The target was a DUF2378 family protein from Sorangium cellulosum.

Target sequence: MKEVRSDQRRPASETPVPRSGVQRSVPRSVIPASAPVTEGTLFGPSGAAFEVRPSDPLLGNIELDAVLANVPEFYAMKGMFFNALTSQLGERFAQVAPTLSSTPRGGAYLPFSDYPLRDFLRLYDAAARLSHPNRSSREAYRRVARQQLTAFAESALGRITMHLATDPGAALMRYTGSLGALMKGPSARARQLGASEVQIELLGYRGVLEYPLGNFEALVMGYGARPTIAVDVRGADALQFVVSW

Starting minibinder sequence: MNRFLKEFFRRLDPERQFKTGIKFLKYLEERGNEDYDDESFKEFLEKEIKKDPEIKEKYKELVK

A model of the two together, with the target as the first chain:
């Protein structure tokens, strides 16, 4: 897993999908032909879909206050994921700390304790802006999410739980199945559709879609593969991802 | 290598893998251990099977 960080090159044989010549989403096969158009969600209108490869930049901004307003107070994440963000922030953590509902002494989160998802998102936004100031906020969030997965994979917990996965499909299935142990609030299900294709459904998810997107990208790229991910907005707290490589 | 640990975790669903991993790492931390191996994992399991029937069942499957 660790060595695959250097394998960010796209497979040379992969042909970019020529539909549109755009690296952007093309809402077609993943949107039911007769599905009603539902008014907007924080992820976009229900039924919206797009497809992205690692080299396709995401455009647009994330409105943090709108995201935070949508997150129930009891949603939480393990402190280990906070520690990766505070490490990125360094001295800038002091500027973010006053906005948090709770701040552990010295910004040192207990790895296996639960902390508010709203605070995670505040740190995440700050880390994204600091680390990727020349990118759209959507792309910045995605890139920090890739780093989050990489840090997890190198942790003792990640090594114990993920080292058994010998290919991206196995890794996606295991990581997705771990959501209930790592995050309080949402649930996830994954299904292998083929040798190089996994479907993932998030239900009750109230964060940003860029977080799971970047996690799945890093996971697959960690095996030396280049993922294509179709994202389908199913509702205000429901997302589907189809990850292929 | 840690073959026993690896095989035990393979038999758990993913959520259980992470929950058991967290418990095990906490167990090691309380004992001042910084590394894990099959021996320390079996020691942890001997205590854990008293509390969790599913863990006990999976342990039986492996030591059989």
């Amino acid at each position: 897993m660790k060595e695959v960080r250097s394998d960010q090159r796209r497979p040379a044989s992969e042909t970019p999908v020529p539909r549109s010549g755009v690296q952007r989403s093309v809402p077609r096969s993943v949107i039911p032909a007769s599905a009603p158009v539902t008014e907007g969600t924080l992820f976009g209108p229900s039924g919206a879909a797009f497809e992205v490869r690692p080299s396709d930049p995401l455009l647009g901004n994330i409105e943090l206050d709108a995201v935070l307003a949508n997150v129930p107070e009891f949603y939480a994440m393990k402190g280990m994921f906070f520690n990766a963000l505070t490490s990125q922030l360094g001295e800038r953590f002091a500027q973010v700390a006053p906005t948090l509902s709770s701040t552990p002494r010295g910004g040192a989160y207990l790895p296996f304790s639960d902390y508010p998802l709203r605070d995670f998102l505040r740190l995440y936004d700050a880390a994204a802006r600091l680390s990727h100031p020349n990118r759209s906020s959507r792309e910045a969030y995605r890139r920090v999410a890739r780093q989050q997965l990489t840090a997890f994979a190198e942790s003792a917990l990640g090594r114990i739980t993920m080292h058994l996965a010998t290919d991206p499909g196995a890794a996606l299935m295991r990581y997705t199945g771990s959501l209930g142990a790592l995050m309080k609030g949402p649930s996830a299900r994954a299904r292998q559709l083929g040798a190089s294709e996994v479907q993932i459904e998030l239900l009750g998810y109230r964060g940003v879609l860029e977080y799971p997107l970047g996690n799945f990208e890093a996971l697959v790229m960690g095996y030396g593969a280049r993922p294509t991910i179709a994202v389908d907005v199913r509702g205000a707290d429901a997302l589907q991802f189809v990850v292929s490589w | 290598m840690n073959r026993f640990l690896k095989e035990f975790f393979r038999r758990l669903d993913p959520e259980r893998q992470f929950k058991t991993g967290i418990k095990f790492l906490k167990y090691l931390e309380e004992r001042g251990n910084e590394d894990y191996d099959d021996e320390s994992f079996k020691e942890f399991l001997e205590k854990e099977i008293k509390k969790d029937p599913e863990i006990k069942e999976k342990y039986k499957e492996l030591v059989k």

All structures and effects on binding described here were predicted computationally, and none was measured in an experiment.

## Design 1: F18N, I22L, F24M

All three substitutions fell in binder helix 2. F18 had nestled among target F152, L157, T161, M162, S178 and L182, while I22 met target F112 and L157, and F24 met I160.

Predicted affinity was lower, so the starting design was kept. The binder could not be placed reliably. A small, polar asparagine probably suited the largely hydrophobic pocket around F18 poorly, although its effect was not isolated.

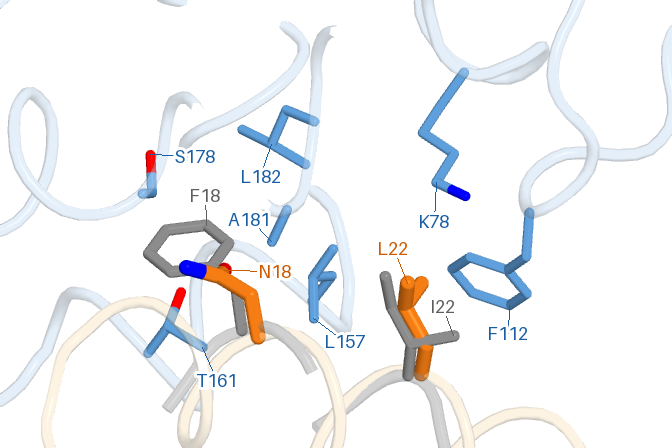
F18N and I22L are overlaid on the earlier pose near target F112, L157 and L182, with old side chains gray, new ones orange and target residues blue. Here and below, any dashes link polar atoms that lie close in one sampled model; only those that persist from model to model count as bonds in the text.

## Design 2: G21W, I22V

In helix 2, G21 had only grazed target L157, and I22 had rested on F112 and L157.

The pair was predicted to be damaging and was dropped. No dependable binding pose emerged. Tryptophan may have been too bulky so close to the target, and valine may have lacked the reach of isoleucine.

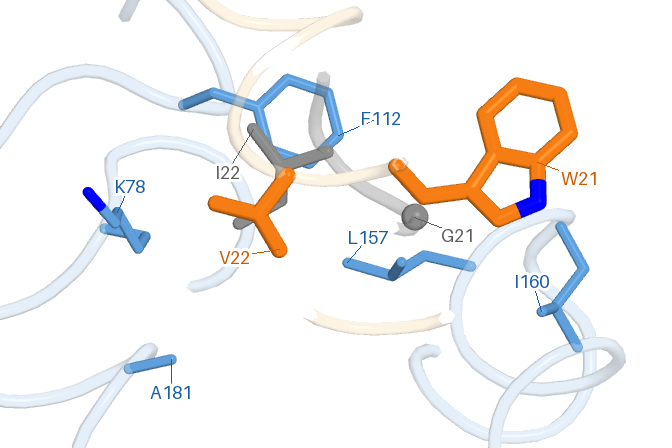
G21W and I22V are shown with target F112, L157 and I160.

## Design 3: F9L, R10L, G21A

In helix 1, F9 had leaned on target I160 and R10 on L164. G21, in helix 2, had brushed target L157.

Predicted affinity was much higher, making this the best design so far. L10 kept the L164 contact, L9 lightly touched I160 and L164, and A21 skimmed L157, I160 and T161. Binder I22 gained target A181, while F18 gained R174 but lost L157 and L182. Leucine plausibly matched nonpolar L164 better than arginine had, and alanine generally steadies a helix, but the three effects could not be separated.

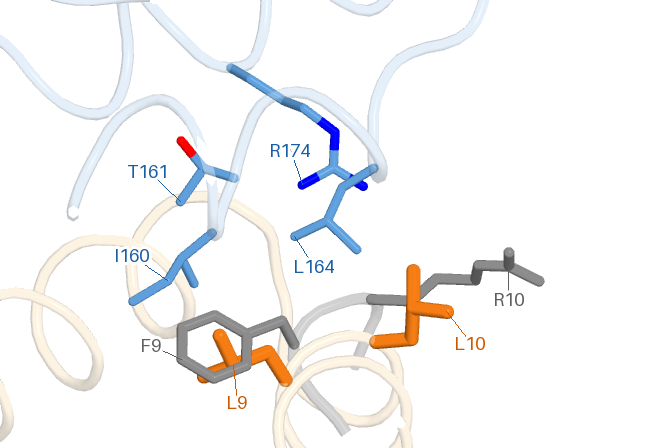
F9L and R10L appear beside target I160, L164 and R174.

## Design 4: A21G, D35N

Binder A21 had made only glancing contact with target L157, I160 and T161. D35, in a loop, had no persistent target partner.

The substitutions were predicted to be tolerated, leaving affinity about the same, and were not adopted. G21 still grazed L157 and I160. This suggested that design 3 owed more to its helix 1 leucines than to the alanine.

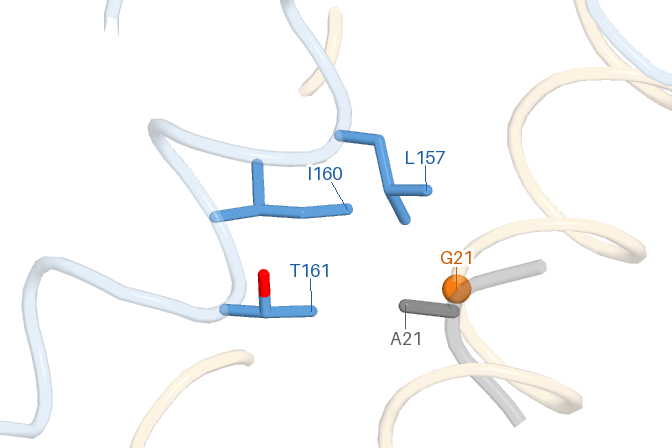
A21G is shown facing target L157, I160 and T161.

## Design 5: K6H, F18T, L25K

K6, in helix 1, had touched target H163. In helix 2, F18 had contacted target F152, T161, R174 and S178, and L25 had covered F112, A156, L157 and I160.

This set was predicted to be severely damaging, so design 3 stayed. The modelled complex was too uncertain to read. Likely causes were the loss of the F18 ring and the lysine charge brought against a nonpolar patch.

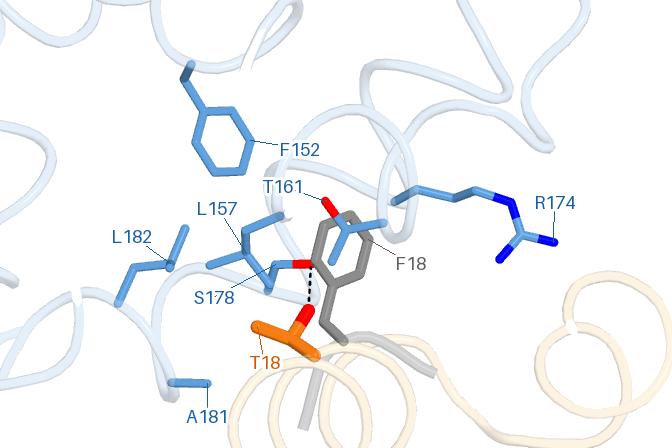
F18T is drawn among target F152, T161, S178 and L182.

## Design 6: K6H, Q17S, K26E

Binder K6 had lain against target H163. In helix 2, Q17 had hydrogen-bonded to target R174, and K26 to S113.

Predicted affinity was higher, and all three substitutions were carried forward. H6 hydrogen-bonded to the backbone of target I160 and sat against I160, H163 and L164. S17 preserved the R174 bond, E26 lay on target F112, and binder E15 gained a backbone-to-backbone hydrogen bond with target G177. Histidine's ability to both pack and hydrogen-bond was a plausible contributor, though it was never tested alone.

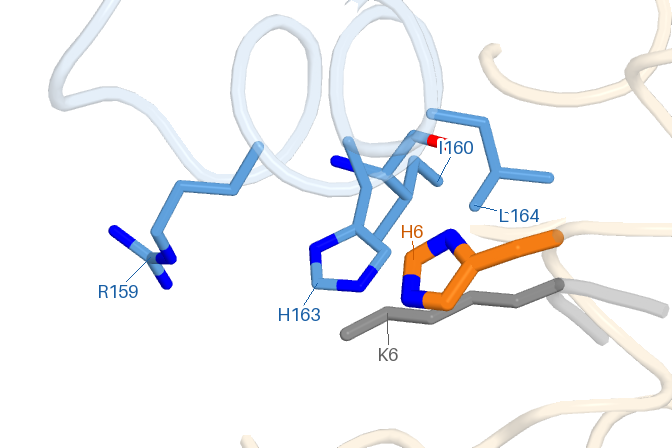
K6H is shown with target I160, H163 and L164.

## Design 7: L9F, S17Y, F18V

Binder L9 had contacted target I160, and S17 had bonded to R174. F18 had filled the pocket formed by target F152, T161, M162, S178 and L182.

The combination gave much lower predicted affinity and was discarded. F9 still met I160, and Y17 contacted T161 and R174, bonding to the latter's backbone. However, V18 reached only S178 and A181, and binder H6 lost its hold on I160. The tyrosine's new contacts apparently could not offset an underfilled pocket.

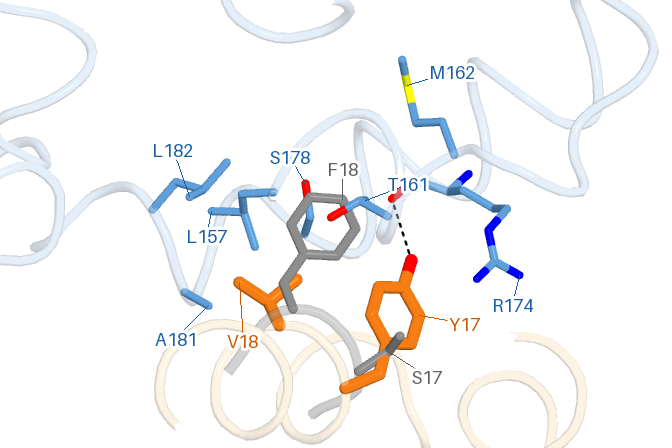
F18V and S17Y appear with target T161, R174, S178 and A181.

## Design 8: K19E, F24Y

Both positions lay in helix 2, where K19 had touched target A181 and F24 had just reached I160.

The pair was predicted to be advantageous and gave the new best design so far. E19 still touched A181, and Y24 still only grazed I160, so the contacts did not explain the gain.

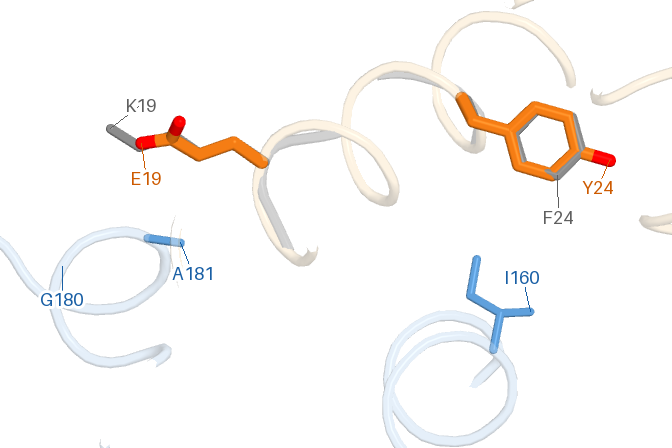
K19E and F24Y are shown near target I160, G180 and A181.

## Design 9: L10M, D13E

L10, in helix 1, had rested on target L164. Binder loop residue D13 had made no lasting target contact.

Predicted affinity was higher, and both substitutions were kept. M10 retained L164 and also reached target R174, whereas E13 found no steady partner. The longer, flexible methionine may have helped by spanning both target residues, though a contribution from E13 could not be excluded.

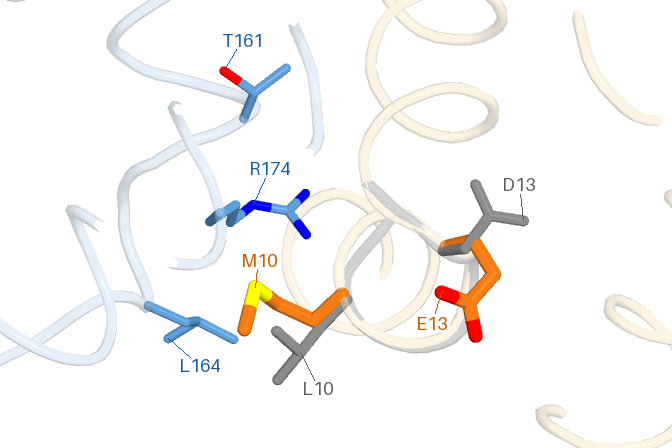
L10M and D13E are drawn with target T161, L164 and R174.

## Design 10: F18P, A21G, L25R

Along helix 2, F18 had occupied its pocket, A21 had met target I160, and L25 had covered target F112, A156, L157 and I160.

Predicted affinity was far lower, and design 9 remained the best design so far. No trustworthy pose was obtained. Proline and glycine can both destabilize a helix, and arginine probably suited the hydrophobic patch poorly. Since A21G had been tolerated earlier, the other two were the likelier causes.

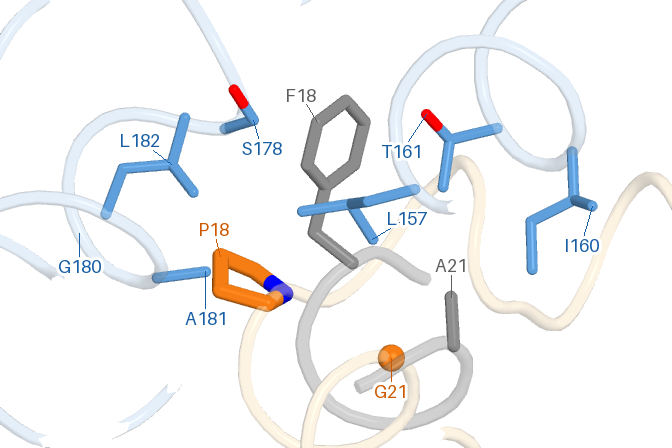
F18P and A21G are superimposed on the earlier pose beside target L157, I160 and S178.

## Design 11: E15Y, E26K, K47E

In helix 2, E15 had touched target G180 and A181 and shared a backbone hydrogen bond with G177, while E26 lay on F112. K47, in helix 3, had no regular target contact.

These substitutions were predicted to be strongly damaging and were rejected. Without a reliable pose, the cause stayed unclear. Tyrosine might have crowded the spot where the two backbones met, or the charge reversals might have mattered.

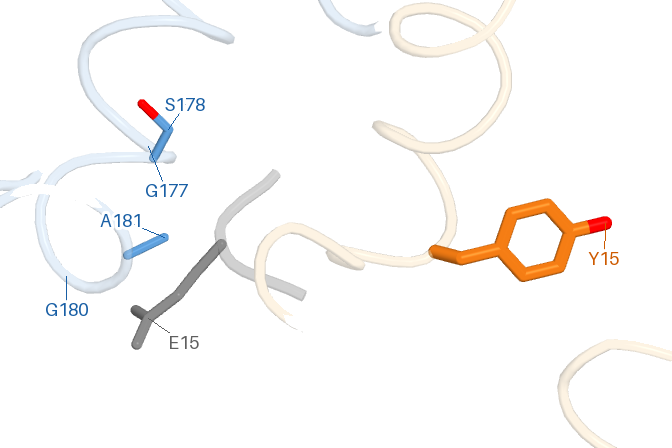
E15Y is overlaid on the earlier pose next to target G177, G180 and A181.

## Design 12: L9F, F18A

Binder L9 had contacted target I160 and made a backbone hydrogen bond to R174. F18 had reached into the pocket lined by target F152, M162 and L182.

The result was lower predicted affinity, and design 9 was retained. F9 kept the I160 contact, but A18 merely brushed L157, S178 and A181. Binder H6 lost its bond to I160, as in design 7, which also carried L9F. A vacated pocket was the likely problem, perhaps compounded by a disturbed helix 1.

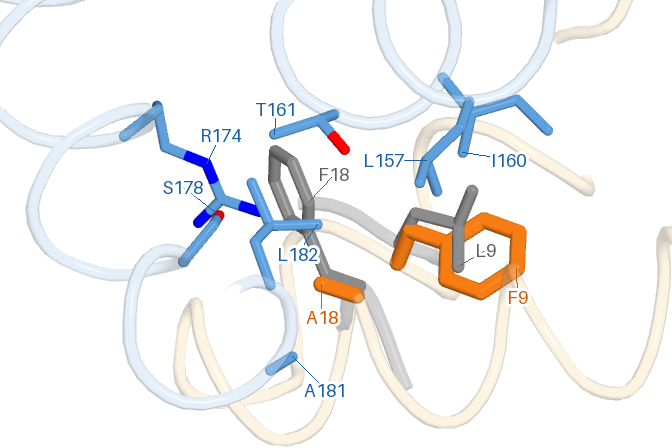
F18A and L9F are shown with target L157, I160, S178 and L182.

## Design 13: L9I, I22L, E26K

Binder L9 had engaged target I160 and R174. In helix 2, both I22 and E26 had rested on target F112, with I22 also touching L157.

The trio was predicted to be highly damaging and was set aside. I9 kept I160 but lacked the R174 bond, L22 added target K78 and A181, and K26 only skimmed F112 and S113. Binder H6 lost its I160 hydrogen bond and its L164 contact. Altered side-chain branching may have shifted the fit, although the charge reversal could also have been responsible.

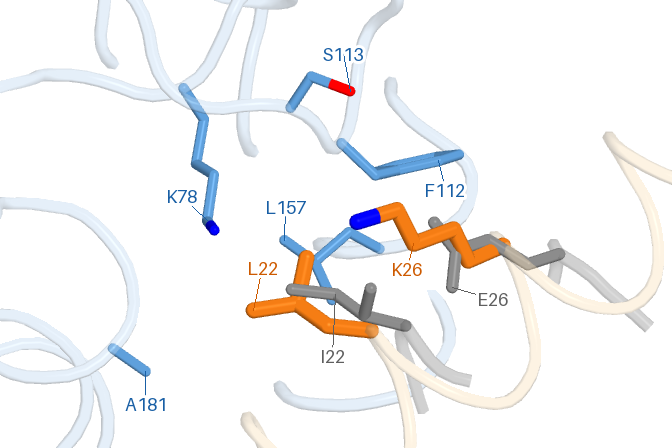
I22L and E26K appear beside target K78, F112, S113 and L157.

## Design 14: F18Y, I22V, E26Y

Binder F18 had contacted target F152, T161, M162, S178 and L182. I22 had met target F112 and L157, and E26 had met F112.

Predicted affinity was much lower than for design 9, which was kept. Y18 gained L157 but missed M162 and L182, V22 held only L157, and Y26 had no stable partner. The pocket may have accommodated a hydroxyl poorly, and reduced coverage of F112 probably added to the cost.

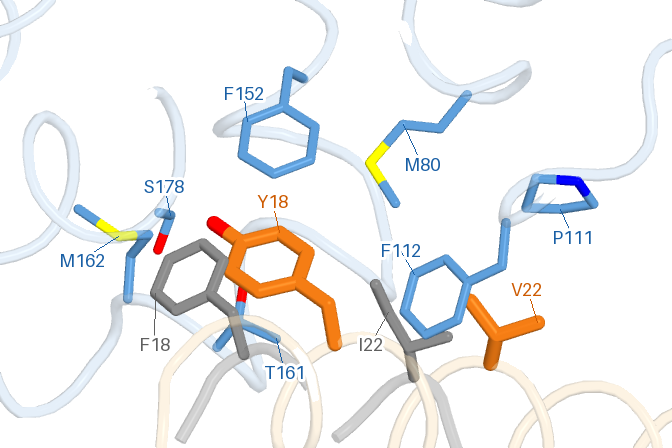
F18Y and I22V are drawn with target F112, F152, T161 and M162.

## Design 15: F18K, E19L, L25F

In helix 2, F18 had sat in its pocket, E19 against target A181, and L25 across target F112, A156, L157 and I160.

The changes were predicted to be very damaging and were not kept. The binder had no well-defined placement. Burying a lysine in the pocket was probably costly, and phenylalanine may have been too large at position 25.

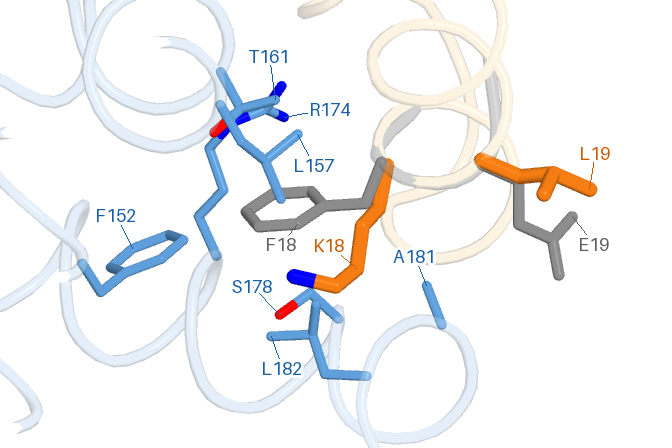
F18K and E19L are laid onto the earlier pose near target F152, S178 and A181.

## Overall best design

Design 9 was the best overall, with a confidently modelled interface and much higher predicted affinity than the start. It carried K6H, F9L, R10M, D13E, Q17S, K19E, G21A, F24Y and K26E.

Final sequence: MNRFLHEFLMRLEPERSFETAIKYLEYLEERGNEDYDDESFKEFLEKEIKKDPEIKEKYKELVK

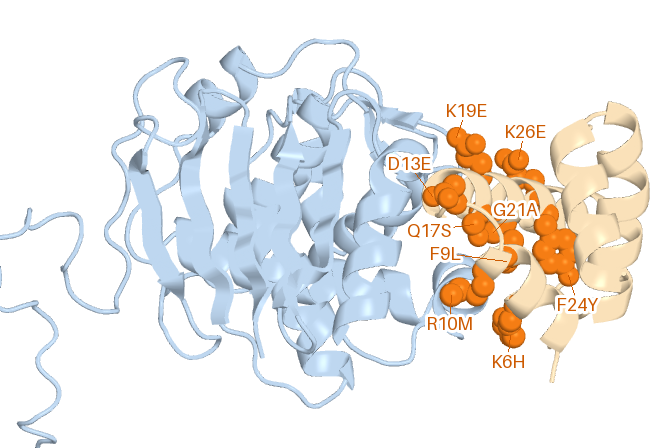
The whole final complex is shown with the target pale blue, the binder pale orange and side chains that differ from the start as orange spheres.

## What this target wants

The predictions favored a hydrophobic face on binder helix 2: phenylalanine at 18 in the pocket of target F152, M162 and L182, with isoleucine at 22 and leucine at 25 against target F112 and L157. Every design that altered these positions had lower predicted affinity, although none was changed alone.

On helix 1, they favored histidine at 6 bonding to the target I160 backbone, leucine at 9 against I160, and methionine at 10 spanning L164 and R174. Around this core, the preferred binder had E15 close to target G177, S17 bonding to R174, and E26 on F112. E19 and Y24 were favored as a pair, and either alanine or glycine served at 21.

The predictions argued against smaller, polar or charged residues at 18, even tyrosine, and against positive charge at 25. More tentatively, they disfavored large aromatics at 9, 15 and 21, and a return to lysine at 26.